# Editing a nanobody against a Bacillus colicin D immunity protein domain

The surface covered by this nanobody was largely helical, with exposed hydrophobic side chains among acidic ones and adjoining loops that carried aromatic rings. It belonged to a colicin D immunity protein domain-containing protein from an unclassified Bacillus. All structures and effects on binding described here were informed guesses from computation, and none was measured.

Target sequence: MLDKYIKLIESFLKNEIGVAEFEKKYFKTFLNDPDEKELDEESFTILNDLFESVDCYWHECKPGEETDFEISEEQLRVDTQKALQGLYFLKRS

Starting nanobody: DVQLVESGGGLVQPGGSLRLSCAASESTYIRYRMAWYRQGPGEQRELVAVILYKGRTDYADSVKGRFTISRDNAKNMVYLLMSNLRPEDTAVYYCNRRDEGPWGQGTQVTVSS

Predicted starting complex, target first:
């Protein structure tokens, strides 16, 4: 269940895909996840928090000018790294 | 495509209150952050308030302490409670996910004696 997210996130953080492609794939994967109801609460929270960050990403937002509703790619990458660390922790459990 | 329908506007005296409603046709759409925007006469559209799925909010400085954005995810609704209204709050109010189209018709709020 988490592996598809981990693989997608890793590809973005390794710069194998850009932010535009990551945004599109993350929205599609999370909003259409057939296994969503089977996710435990902690996993869902991490994935939903990342969804909110991706949703707030705006390509014209400069680093240092972030708000609660518009974030830069730099901030998105920080949030995405945090999500990945959380997912790794849950997978080890 | 998703439909967003704004309602609840009207004519109100200064100091009055209104509650605007935004109905979303699809439940997955409310997973996105939702926001209220407004456009006054001869002005550019501006962000008023934003709410995230888990309920975190932020506001434009001009409305802080007077406006409250909220959501009811079970009903696919987003609300804007406007209190202590002023003439400068006169505008067409729109809900949307982001400041880009397509936009609905909006709901007119007019604050006048």

Numbering runs sequentially along each chain, not by an antibody scheme. Each variant was compared with the parent, the best design up to that point.

## Tyr32Phe + Asp58Ile

The predicted effect of Tyr32Phe + Asp58Ile was that binding became neither stronger nor weaker, so the parent stayed. In CDR1, Phe32 lay against target Phe27, Leu31, Phe51 and Asp55, as tyrosine had. In CDR2, Ile58 still touched target Asp68 and Phe69 but removed a negative charge from beside Asp68. Meanwhile, binder Arg97 lost contact with target Phe27, so gains and losses may have cancelled.

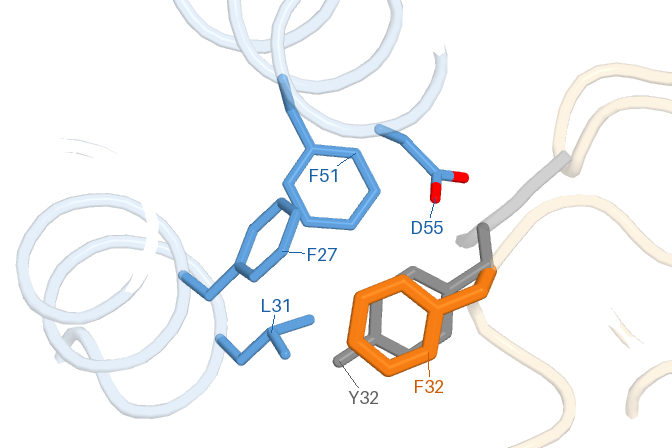
Tyr32Phe, old side chain in gray and new in orange, with target Phe27, Leu31, Phe51 and Asp55 in blue. Each close-up shows one of several predicted models, with close polar atoms joined by dashes; the discussion ignores those that don't recur across predictions.

## Arg33Phe

Predicted engagement of the target waned with Arg33Phe. In CDR1, Arg33 had rested on target Asp55 and Cys56, its backbone hydrogen-bonding to Asp55. The variant could not be placed reliably, but a rigid, uncharged ring plausibly suited this acidic neighborhood less well.

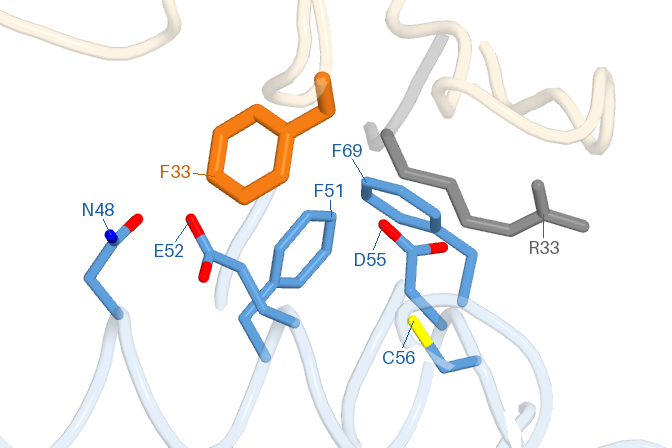
Arg33Phe with target Glu52, Asp55, Cys56 and Phe69.

## Arg98Glu

Once Arg98Glu was in the sequence, computed affinity was lower. In CDR3, Arg98 had formed a salt bridge with target Glu23 and hydrogen bonds to the backbone of target Asp55 and Tyr57. No dependable pose emerged, though glutamate cannot donate such bonds and would probably be repelled by the nearby acids.

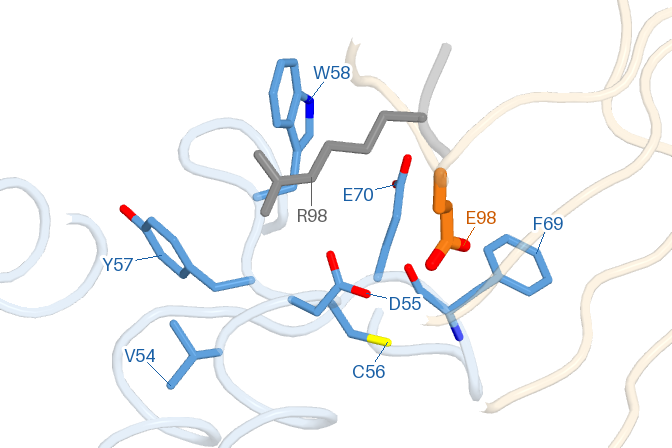
Arg98Glu, overlaid on the parent's pose, with target Asp55, Tyr57 and Trp58.

## Tyr32Phe + Lys54Gln + Gly101Asp

With Tyr32Phe + Lys54Gln + Gly101Asp, the parent was outperformed in the predictions, and this variant replaced it. Phe32 kept the contacts of tyrosine. In CDR2, Gln54 gave up lysine's salt bridge with target Asp49 and only grazed target Asn48, Asp49 and Glu52. Position 101 in CDR3 had no lasting target contact before or after. These contacts did not explain the gain, and no single edit could be credited.

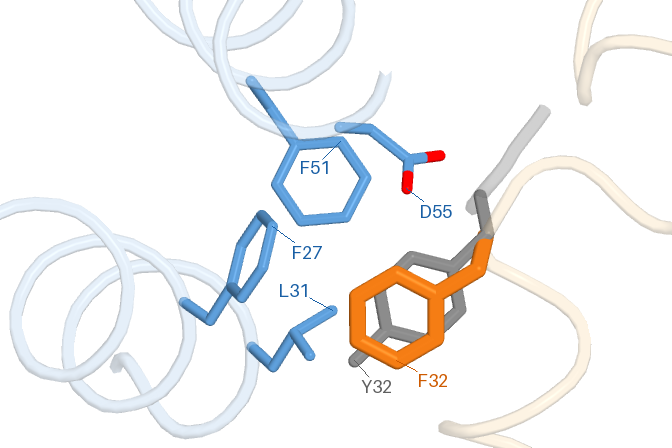
Tyr32Phe with target Phe27, Leu31, Phe51 and Asp55.

## Tyr53Leu

The binder bearing Tyr53Leu was predicted to engage the target far less tightly than the parent. Tyr53 in CDR2 had only brushed target Glu52, and the leucine's position was uncertain. So light a contact left the large loss unexplained, although a side chain with no polar group may have been unwelcome here.

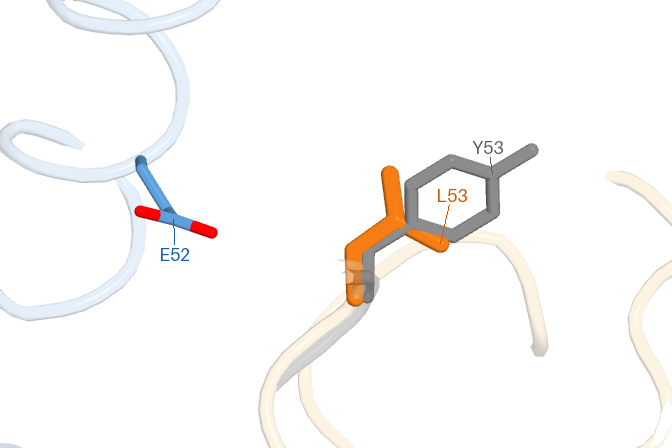
Tyr53Leu, overlaid on the parent's pose, with target Glu52.

## Arg98Asn

The Arg98Asn variant was expected to bind much worse. In this parent, Arg98 lay against target Trp58 while bonding to the backbone of target Asp55 and Tyr57. The variant had no reliable pose; asparagine can donate hydrogen bonds but presumably lacked the reach and charge.

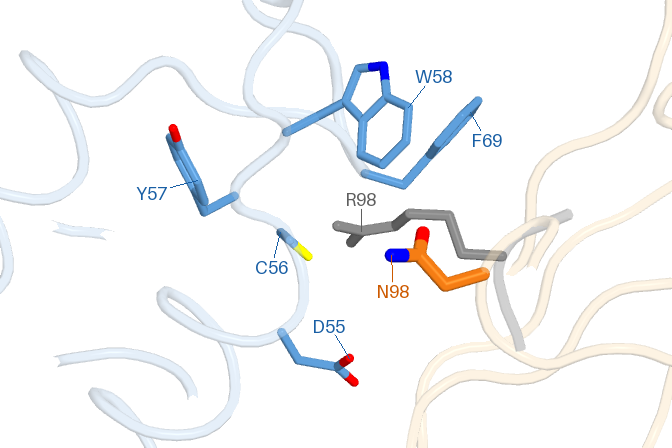
Arg98Asn, overlaid on the parent's pose, with target Asp55, Tyr57 and Trp58.

## Phe32His + Arg97His + Arg98Met

The predicted effect of Phe32His + Arg97His + Arg98Met was far weaker binding. The edits made the ring at 32 more polar, removed the hydrogen-bond donors at 98, and replaced Arg97 in CDR3, which had touched target Phe27 and formed salt bridges with target Glu23 and Asp55. The complex was too uncertain to read, and blame could not be divided.

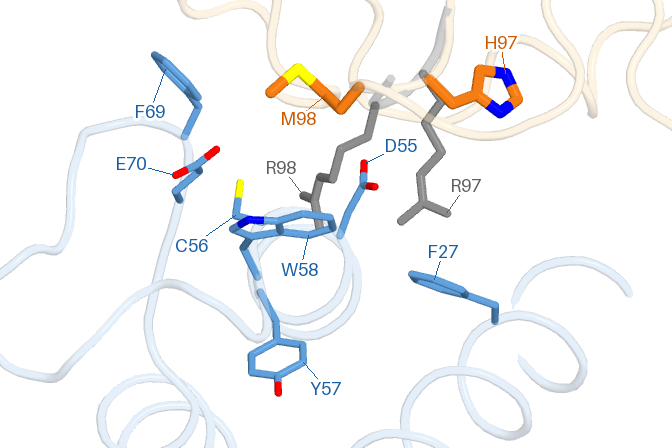
Arg97His and Arg98Met, overlaid on the parent's pose, with target Phe27, Asp55, Tyr57 and Trp58.

## Arg98Leu

Modelled engagement fell sharply with Arg98Leu, and no trustworthy pose was found. Leucine might have packed against target Trp58, but its side chain could not replace arginine's hydrogen bonds to the target backbone. Hydrophobic contact alone was apparently insufficient.

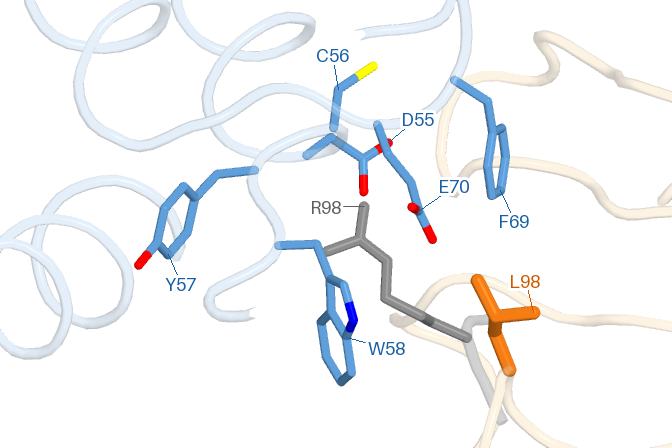
Arg98Leu with target Asp55, Tyr57 and Trp58.

## Arg33Met + Arg97Tyr

Once Arg33Met + Arg97Tyr was introduced, predicted affinity was lower. Besides contacting target Asp55, the parent's Arg33 bonded to the backbone of target Phe69, while Arg97 paired with target Glu23 and Asp55. The variant's placement was unresolved. Removing positive charge from this acidic site was a plausible cause, though neither edit was isolated.

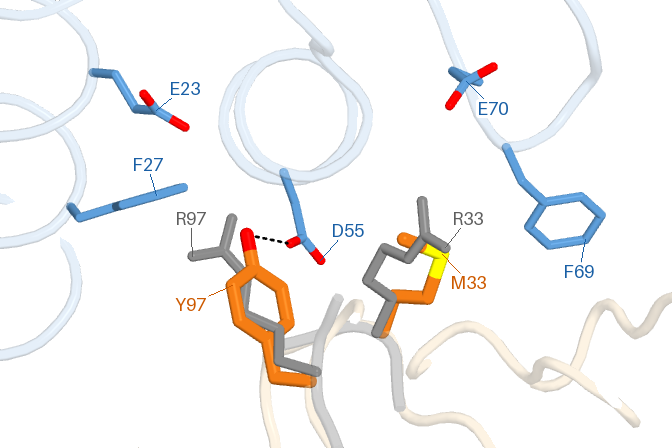
Arg33Met and Arg97Tyr with target Glu23, Phe27, Asp55 and Phe69.

## Tyr53Trp

With Tyr53Trp, the parent was surpassed as a modelled binder, and the edit was carried forward. The larger ring lightly touched target Asn48 as well as Glu52. Nearby, binder Arg31 traded its salt bridge with target Glu36 for a hydrogen bond to Asn48. The extra contact or this rearrangement may have helped.

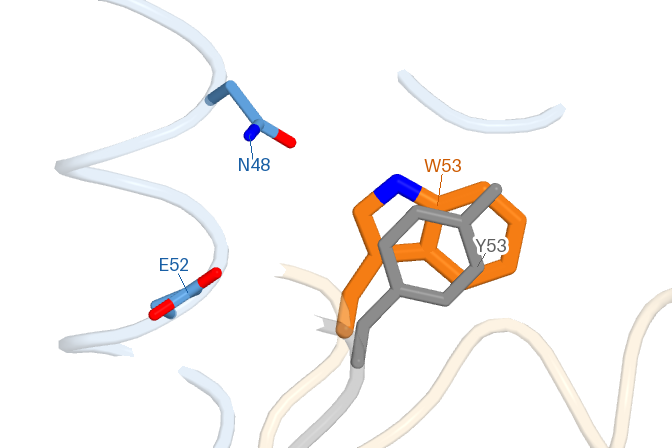
Tyr53Trp with target Asn48 and Glu52.

## Arg33Gln

The binder bearing Arg33Gln was computed to hold the target far less tightly. It gave no convincing pose. Glutamine is polar but shorter than arginine and neutral, so it probably could not both reach the backbone of target Phe69 and complement the acidic surroundings.

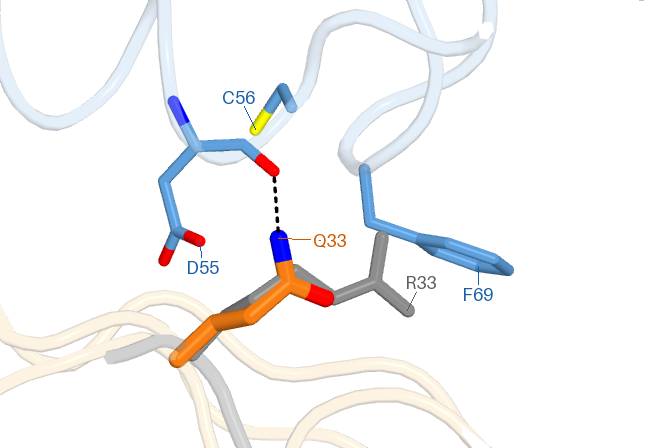
Arg33Gln with target Asp55, Cys56 and Phe69.

## Val50Ile + Trp53Gln

The Val50Ile + Trp53Gln variant was predicted to bind better and became the parent. In CDR2, Ile50 met target Phe69, as valine had. Gln53 replaced tryptophan's glancing contacts with a hydrogen bond to target Asn48 and packing against target Phe51. Binder Arg31 let go of both residues and regained its salt bridge with target Glu36. This comparison alone could not separate the two edits.

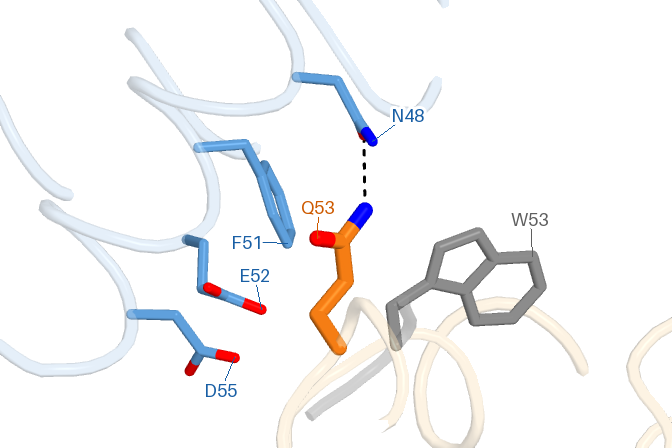
Trp53Gln with target Asn48, Phe51 and Glu52.

## Gln53Trp

The computed effect of Gln53Trp was weaker binding. Tryptophan again only skimmed target Asn48 and Glu52, and binder Arg31 left target Glu36 for Asn48 and Phe51. Because Ile50 stayed, this reversal isolated position 53, where a well-placed amide seemed to be worth more than bulk.

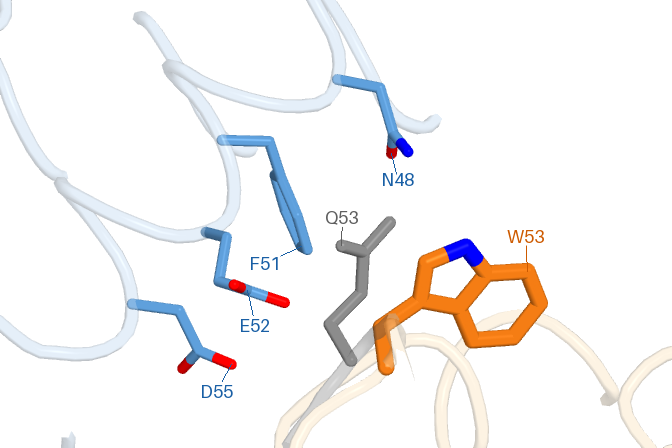
Gln53Trp with target Asn48, Phe51 and Glu52.

## Arg33Gln on the Ile50, Gln53 parent

Predicted engagement dropped steeply with Arg33Gln on this parent. Gln33 kept the contacts with target Asp55 and added a hydrogen bond to that residue's backbone. However, the bond to the backbone of target Phe69 vanished, and binder Leu52 lost touch with target Cys56. The new bond apparently could not replace arginine's reach and charge.

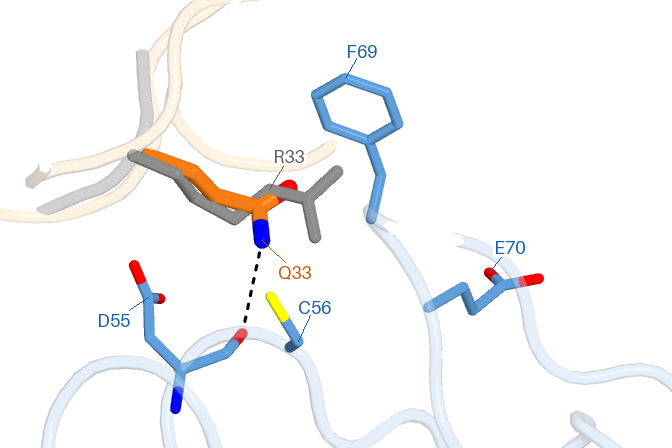
Arg33Gln with target Asp55, Cys56 and Phe69.

## Phe32Asn

Once Phe32Asn was in the sequence, expected affinity was much lower. No pose could be trusted, but a small polar side chain would probably leave the hydrophobic patch of target Phe27, Leu31 and Phe51 poorly covered.

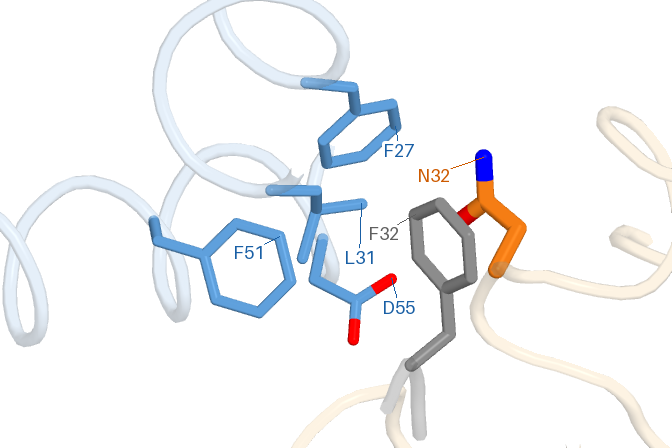
Phe32Asn with target Phe27, Leu31, Phe51 and Asp55.

## Asp58Ile

With Asp58Ile alone, the parent was bettered in predicted binding, and the edit was kept. Aspartate had touched target Phe69, whereas isoleucine met both Phe69 and Asp68. Binder Leu47, in the framework, also gained contact with Phe69, and binder Gln54 with target Asn48. A hydrophobic side chain plausibly suited the ring better than an acid. The same edit had brought no net gain alongside Tyr32Phe in the starting design, suggesting that context mattered.

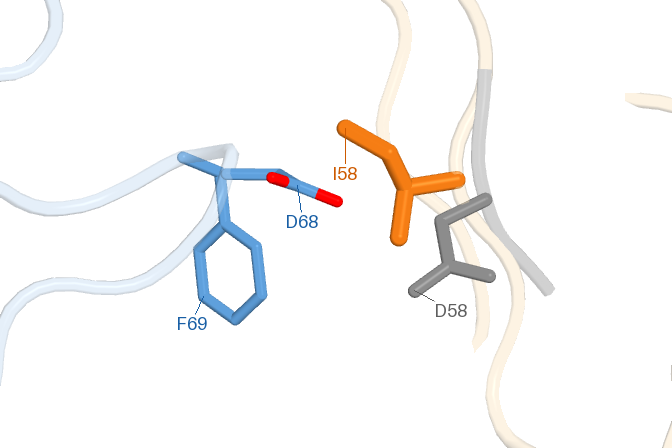
Asp58Ile with target Asp68 and Phe69.

## Arg33Gln + Gln53Trp

The binder bearing Arg33Gln + Gln53Trp was modelled as engaging the target far less tightly. Its pose was uncertain, but it removed the side chains that had bonded to target Asn48 and the backbone of target Phe69. Each edit had also been unfavorable alone on the preceding parent.

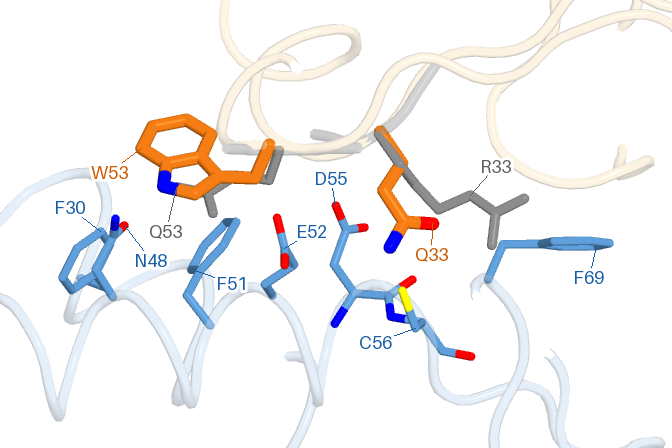
Arg33Gln and Gln53Trp, overlaid on the parent's pose, with target Asn48, Phe51, Asp55 and Phe69.

## The resulting design

The best design carried Tyr32Phe + Val50Ile + Tyr53Gln + Lys54Gln + Asp58Ile + Gly101Asp. It had a confidently modelled interface and was predicted to bind far better than the starting nanobody.

Final sequence: DVQLVESGGGLVQPGGSLRLSCAASESTYIRFRMAWYRQGPGEQRELVAIILQQGRTIYADSVKGRFTISRDNAKNMVYLLMSNLRPEDTAVYYCNRRDEDPWGQGTQVTVSS

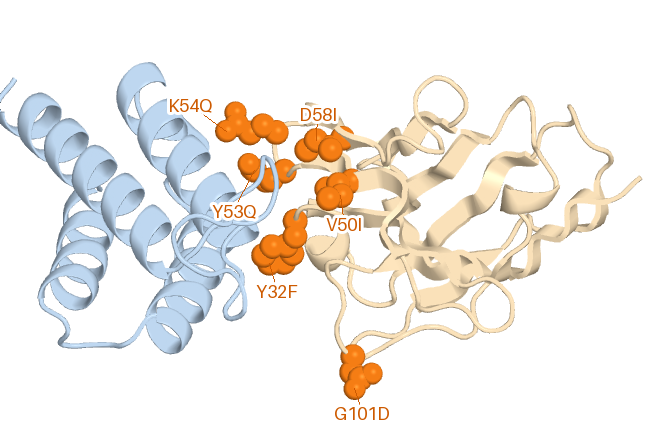
The final complex, target in pale blue and binder in pale orange, with side chains that differ from the start as orange spheres.

## What the target wants from a binder

The predictions favored an aromatic ring at binder position 32, covering target Phe27, Leu31 and Phe51, and hydrophobic residues at 47, 50, 52 and 58 around target Phe69. They favored arginine at 33 and 98, where it reached the target backbone near acidic Asp55. Arg97 formed a salt bridge with that aspartate, although it was never edited alone.

At binder position 53, glutamine was preferred, bonding to target Asn48. Binder Gln54 ended up bonded to target Asn48, Asp49 and Glu52, and binder Arg56 paired with target Asp68, but their individual worth was untested. The predictions argued against replacing Arg33 or Arg98, against a small polar residue at 32 or leucine at 53, and, in the later background, against an acid at 58.